Researcher: The target is a CarD-like/TRCF RNAP-interacting domain-containing protein from Eubacteriales: MHCVNEYVSYGTQGICQIEAIRSIQFEGCSGAREYYVLHPIDQVQSSIFVPVDNQRLTSRMRPVLSPEEIDRAILSVKGRQLSWVRDRKQRAELFHKILTERKPEDLLLLAGCLYRHAQEEPKGLSSSDAQALKTAEATIEQEFTFSLQLGTQTVGHYIREKLGLAEGAAPGTYE

The starting minibinder is: SDEDAPEEILRMDVEEEDGRWSLTITFRRRGRRREREFNILSARPDDGEVILRYPRNERRLARLLRN

Predicted complex (target, then binder):
């Protein structure tokens, strides 16, 4: 259950604000239903109507992480690694699950795994792995920047500082 | 200073014709039923979820939705 004006992470739409909860009849529906009315914080004018009684869709909604929750997630990955999965299909399924569930610990571990693999492989990442890294980075950056209200400090710098790593350490070296 | 009665959205109708999208909102204001039609960039009614995209200068639509 979410409240009006609350900020939520909503699946692939990213960070949204709940602008209203309204009873609306859309054409083609037998009657009025209750909807969360979401507005993404990105640059595109958009409104998302999510039926309150549709558990599959509402399960994609979670509150934006607090600064304290972000700090705990960052500290939780210290010394941990996501192991490289050699089978391409299994790896893609794992990454899809992580990117869809958007748990901060797992996103950080995924990014770290891909940074390490890219450093170890002369040819770099495959196109699908590179896209997964790009998506994880964008997801982490959007939510952490929003919640922490970072001005000129980058998310990467914030993470390294919390882990006590040397200034300028590469992303994903938090282990 | 809030003398305007809130708008109550009753119904939304999304139509697509030849790549052009329109949204008709039926709402009630001060006991009167009104309709407004908006040109929108896209709508994606999918599995009960509806995602609208509209022009940035469509301030009236944004205000109506945020009410």
């Amino acid at each position: 259950m979410h409240c009006v004006n609350e900020y939520v992470s909503y699946g692939t739409q990213g960070i949204c604000q709940i602008e209203a909860i309204r009873s609306i009849q859309f054409e083609g529906c037998s009657g009025a239903r209750e909807y969360y009315v979401l507005h993404p914080i990105d640059q595109v004018q958009s409104s998302i109507f999510v039926p309150v009684d549709n558990q599959r869709l509402t399960s994609r909604m979670r509150p934006v992480l607090s600064p304290e929750e972000i700090d705990r997630a960052i500290l939780s990955v210290k010394g941990r690694q996501l192991s490289w999965v050699r089978d391409r299909k299994q790896r893609a399924e794992l990454f899809h699950k992580i990117l869809t569930e958007r748990k901060p610990e797992d996103l950080l571990l995924l990014a770290g795994c891909l940074y390490r693999h890219a450093q170890e492989e002369p040819k770099g990442l495959s196109s699908s792995d590179a896209q997964a890294l790009k998506t994880a980075e964008a997801t982490i950056e959007q939510e952490f920047t929003f919640s922490l209200q970072l001005g000129t400090q980058t998310v990467g710098h914030y993470i390294r500082e919390k882990l006590g790593l040397a200034e300028g350490a590469a992303p994903g070296t938090y282990e | 200073s809030d003398e305007d009665a809130p708008e109550e959205i009753l119904r939304m109708d999304v139509e697509e014709e030849d790549g052009r999208w329109s949204l008709t909102i039926t709402f009630r204001r001060r006991g009167r039923r009104r309709e407004r039609e908006f040109n929108i960039l896209s709508a994606r009614p999918d599995d009960g979820e509806v995602i609208l995209r509209y022009p940035r200068n469509e301030r009236r639509l944004a205000r109506l939705l945020r009410n």

Modeller: All structures and outcomes here are computed, not measured, and real binding may differ.

Researcher: Binder Y54 lies against target Q45 and S46, pairs backbones with Q45 and hydrogen-bonds to S47. Does Y54K reduce affinity?

Modeller: Yes, predicted affinity falls sharply. The mutant has no reliable placement, perhaps because flexible lysine cannot replace the ring's packing and hydrogen bond. The start remains our reference.

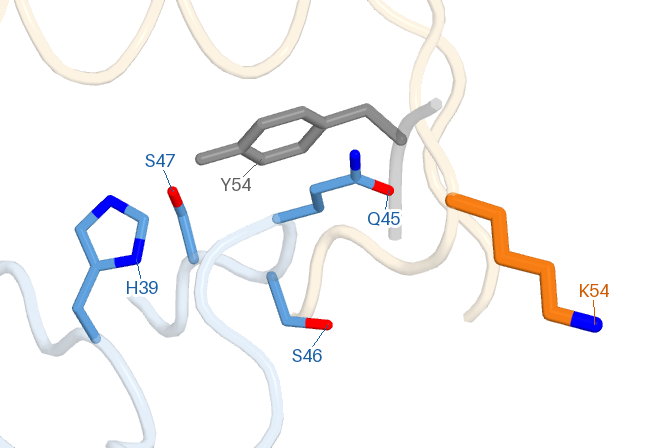
Y54K near target H39, Q45, S46 and S47, with the old side chain gray, the new orange and target residues blue. The close-ups each come from a single predicted structure, whose polar contacts are dashed; the text goes by what most predictions agree on, which may be fewer bonds.

Researcher: Binder V50 touches target F26 and F49 and pairs with the latter's backbone. Predict the consequence of V50D for engagement.

Modeller: Much weaker engagement is expected. No convincing complex emerges, probably because burying a charge against two phenylalanines is costly.

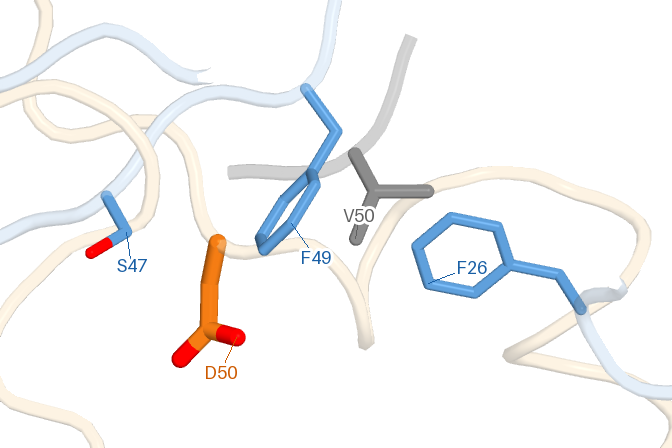
V50D laid onto the reference pose, beside target F26, S47 and F49.

Researcher: Binder R11 grazes target I24, Q25 and E27, while binder Y54 holds target Q45 to S47. Should I expect R11P with Y54N to boost binding?

Modeller: No, expect a steep decline. The binder's placement becomes uncertain. Proline may distort the first strand and asparagine lacks the ring, but this mutant cannot separate those effects.

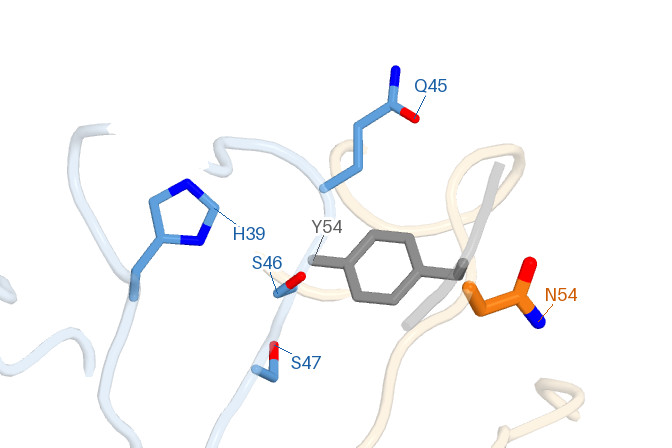
Y54N beside target H39, Q45, S46 and S47.

Researcher: The binder's loop residue R56 rests on target Q45. Does R56L weaken or strengthen the association?

Modeller: It greatly weakens the predicted association. No dependable pose remains, which one lost contact hardly explains.

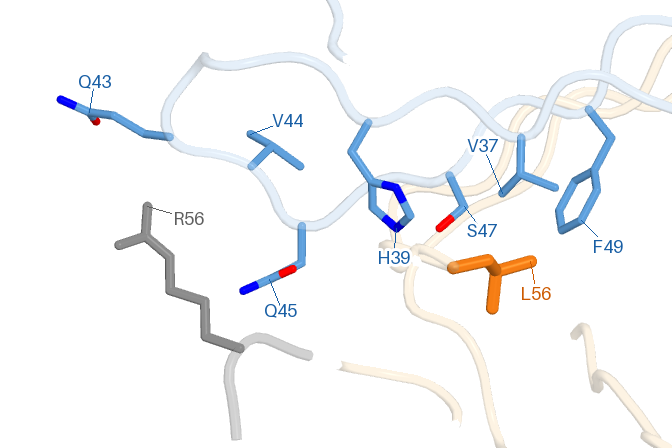
R56L laid onto the reference pose, with target residues including Q43, V44 and Q45.

Researcher: Binder E49 hydrogen-bonds to target Y10 and touches Y10 and L57; binder L64 has a backbone hydrogen bond to target R22. Does E49K with L64V reduce affinity?

Modeller: No, modelled affinity seems steady, so the reference stays. The lysine meets target Y10 and V50, though near the like charge of target R60. The valine keeps the R22 bond, which presumably needs no particular side chain.

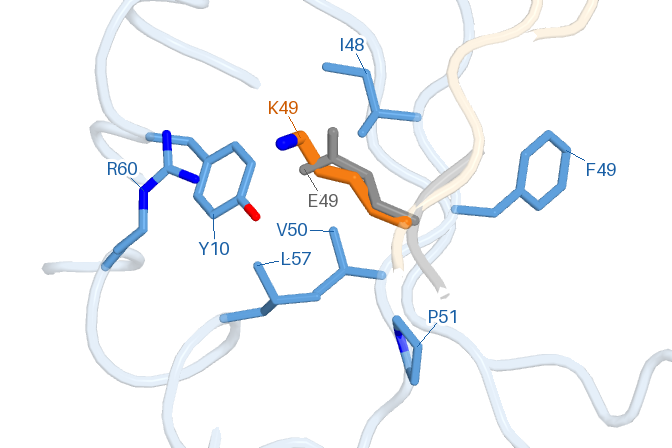
E49K among target residues including Y10, V50, L57 and R60.

Researcher: Back at binder V50, against target F26 and F49, what do you predict for V50I?

Modeller: Probably no change in computed engagement. Isoleucine keeps the packing and backbone pairing, apparently suiting this aromatic patch as well as valine, which stays.

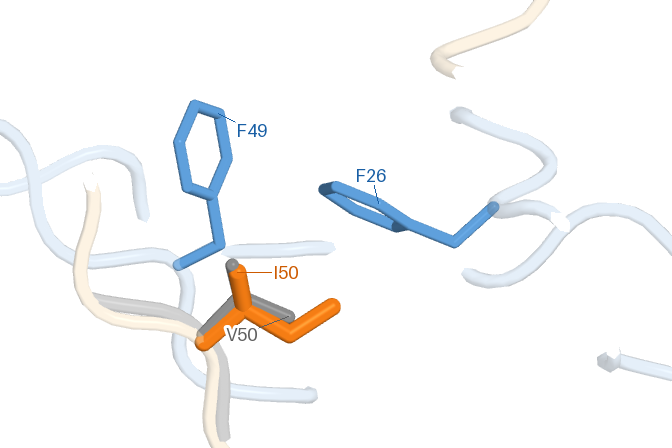
V50I beside target F26 and F49.

Researcher: Binder E49 contacts target Y10 and L57. Binder L52 touches target F49 and makes backbone hydrogen bonds with S46 and S47. Should I expect E49F with L52F to boost binding?

Modeller: No, expect a large decline. The complex cannot be placed with confidence. Two new rings may crowd the pairing strand, though either change could be responsible.

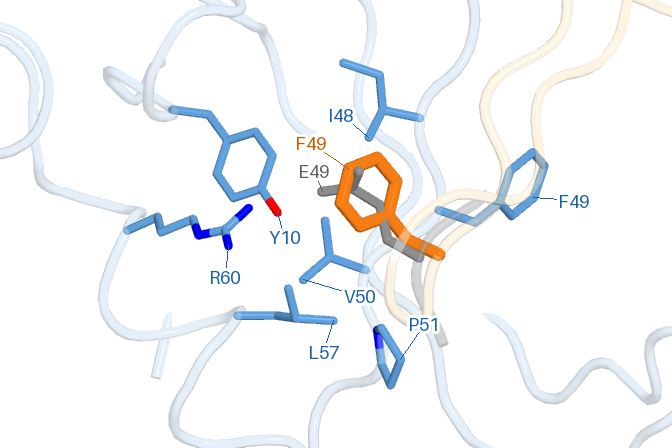
E49F among target residues including Y10, L57 and R60.

Researcher: A62, in the binder's helix, has no lasting target contact. Does A62R weaken or strengthen the association?

Modeller: It strengthens the predicted association, and this mutant becomes the reference. Arginine forms a salt bridge with target E19, and both touches and hydrogen-bonds to target H39. Its length and charge probably reach partners that alanine cannot.

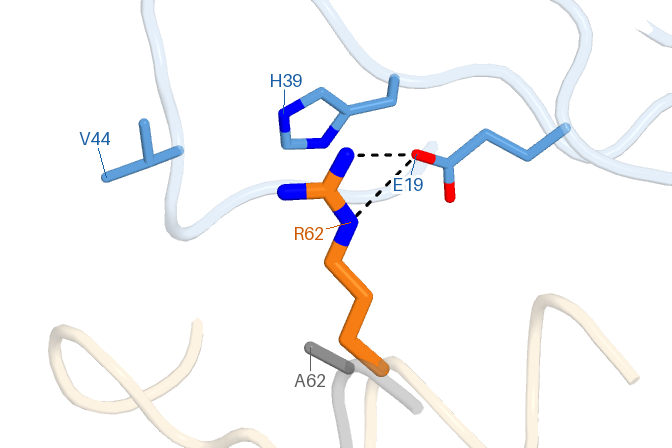
A62R beside target E19, H39 and V44.

Researcher: Binder D47, in a loop, lies against target R56 in a salt bridge. Does D47E reduce affinity?

Modeller: No, predicted affinity holds, and D47 stays. Glutamate preserves those contacts and adds a backbone hydrogen bond to the same arginine. Either acid seems to serve.

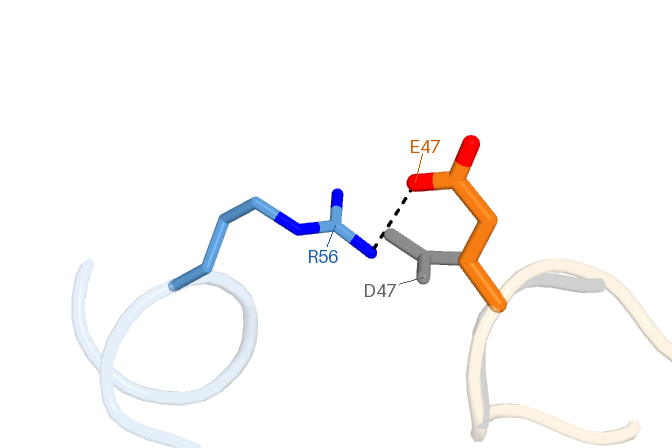
D47E beside target R56.

Researcher: Binder E7 and V14 make backbone hydrogen bonds to target R22 and E27, respectively. Predict the consequence of E7V with V14I.

Modeller: Stronger engagement is expected, and both changes join the reference. Binder V7 keeps the R22 bond, while I14 now leans on target F26. Extra hydrophobic packing is a plausible reason, but neither change is tested alone.

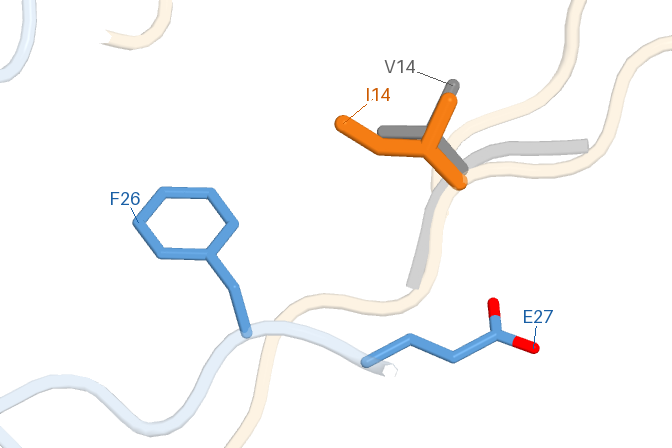
V14I beside target F26 and E27.

Researcher: Binder Y54 still holds target Q45, S46 and S47. Should I expect Y54N alone to boost binding?

Modeller: No, expect a severe decline. Asparagine makes no persistent contact, and the binder's first strand appears to slip, with I14 replacing L10 as the partner of target Q25. As with lysine, this suggests the tyrosine anchors the pose.

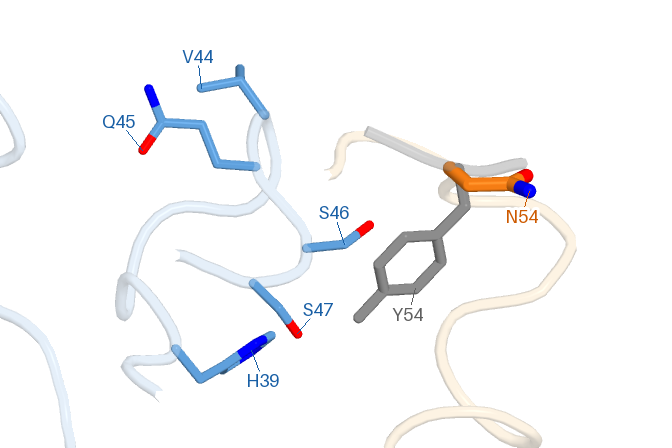
Y54N near target H39, V44, Q45, S46 and S47.

Researcher: Binder R53 only brushes target Q43, Q45 and S46, and binder N67 skims target R22. Does R53Y with N67Q weaken or strengthen the association?

Modeller: Neither, in the prediction, so the reference stands. Tyrosine settles against target S46 and glutamine gains a backbone hydrogen bond to R22, while binder L52 loses its bond to S46. These shifts may cancel.

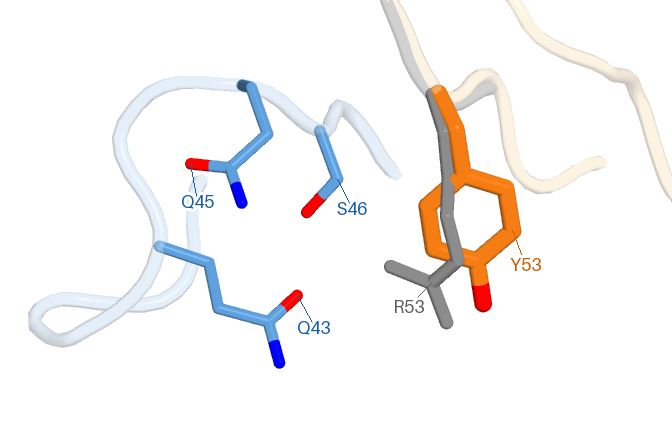
R53Y beside target Q43, Q45 and S46.

Researcher: Does R53G, at that same lightly touching position, reduce affinity?

Modeller: Yes, computed affinity drops steeply. No trustworthy pose remains. Such faint contacts don't explain it, but glycine may loosen a strand that arginine and tyrosine both support.

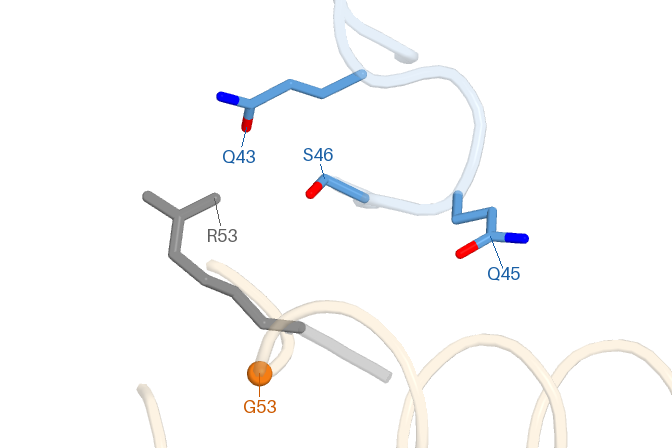
R53G beside target Q43, Q45 and S46.

Researcher: Binder V50 still sits on target F26 and F49. Predict the consequence of V50M.

Modeller: Engagement is expected to stay level, and valine is retained. Methionine keeps both contacts and the backbone pairing, probably because its nonpolar chain can bend to fit.

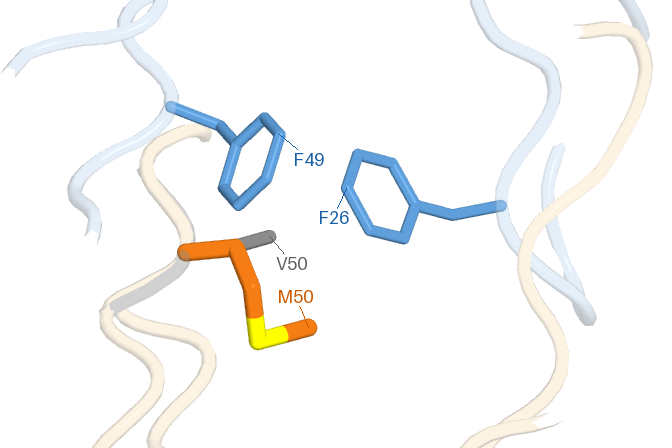
V50M beside target F26 and F49.

Researcher: Binder R62 forms a salt bridge with target E19 and lies against H39. Should I expect R62Y to boost binding?

Modeller: No, expect a decline. Tyrosine still touches H39 but loses the salt bridge, suggesting that charge matters here beyond bulk.

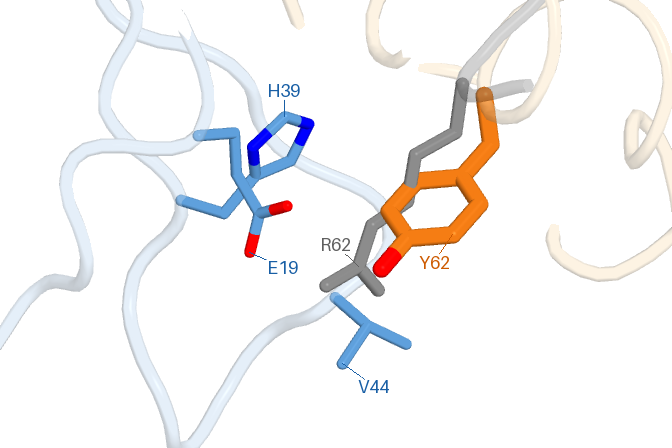
R62Y beside target E19, H39 and V44.

Researcher: E35, on the binder's third strand, has no regular target partner. Does E35T weaken or strengthen the association?

Modeller: It does neither as modelled, and is not kept. Threonine also lacks a partner, which likely explains this. Elsewhere, binder E49 gains a salt bridge with target R60, without evident benefit.

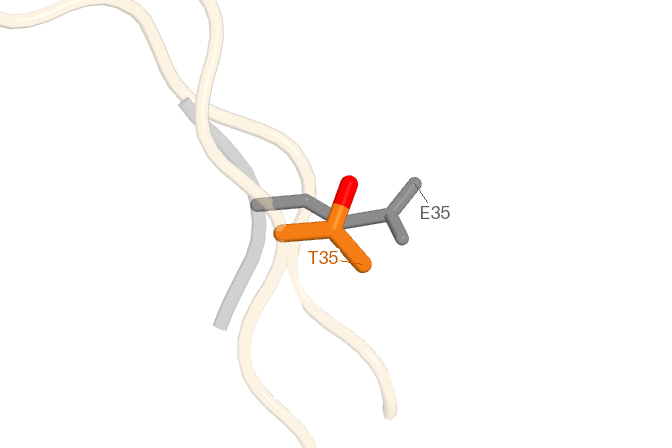
E35T, with no target residue near enough to draw.

Researcher: Binder R62 engages target E19 and H39; binder L65 touches target F49 and has a backbone hydrogen bond to R22. Does R62M with L65F reduce affinity?

Modeller: Yes, predicted affinity decreases greatly. Methionine keeps the H39 contact but loses the salt bridge. Phenylalanine keeps leucine's contacts and adds target V37, while binder L10 loses its pairing with target Q25. Lost charge and added bulk may both contribute.

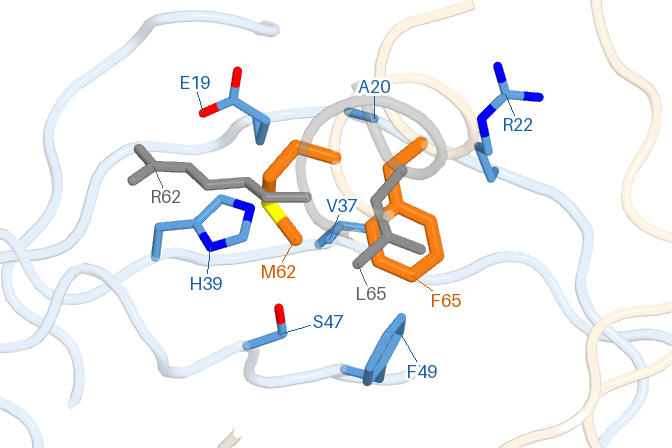
L65F and R62M among target residues including E19, R22, V37, H39 and F49.

Researcher: With binder V50 against target F26 and F49, what do you predict for V50I in the current reference?

Modeller: Again, probably no change in modelled engagement, so valine stays. Packing and backbone pairing persist, and the extra carbon seems to add little.

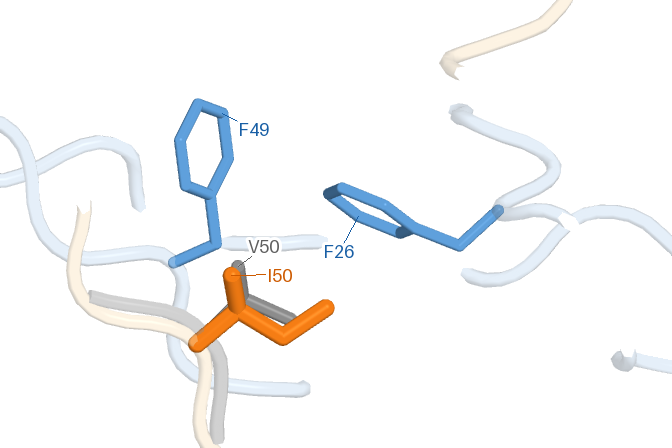
V50I beside target F26 and F49.

Researcher: Which design ranks highest overall?

Modeller: The one carrying E7V, V14I and A62R, predicted to bind far better than the start: SDEDAPVEILRMDIEEEDGRWSLTITFRRRGRRREREFNILSARPDDGEVILRYPRNERRLRRLLRN

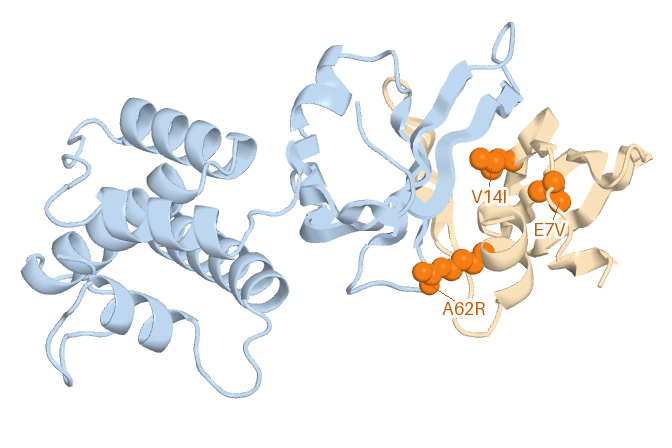
The final complex, with the target pale blue, the binder pale orange and side chains that differ from the start as orange spheres.

Researcher: What does this target want from a binder?

Modeller: The predictions favor backbone pairing along two stretches: binder L10 and M12 with target Q25 and E27, and binder V50, L52 and Y54 with target F49, S47 and Q45. Nonpolar side chains at binder 9, 12, 14, 50, 52 and 65 cover the patch formed by target I24, F26 and F49. Valine, isoleucine and methionine all suit position 50.

Around that core, they favor binder tyrosine at 54, arginine at 56, and arginine at 62 reaching target E19 and H39. Either acid at binder 47 can meet target R56.

They disfavor aspartate at binder 50, glycine at 53, lysine or asparagine at 54, leucine at 56 and losing the charge at 62. Proline at 11 and phenylalanine at 49, 52 or 65 also deserve caution, though each appears only alongside another change.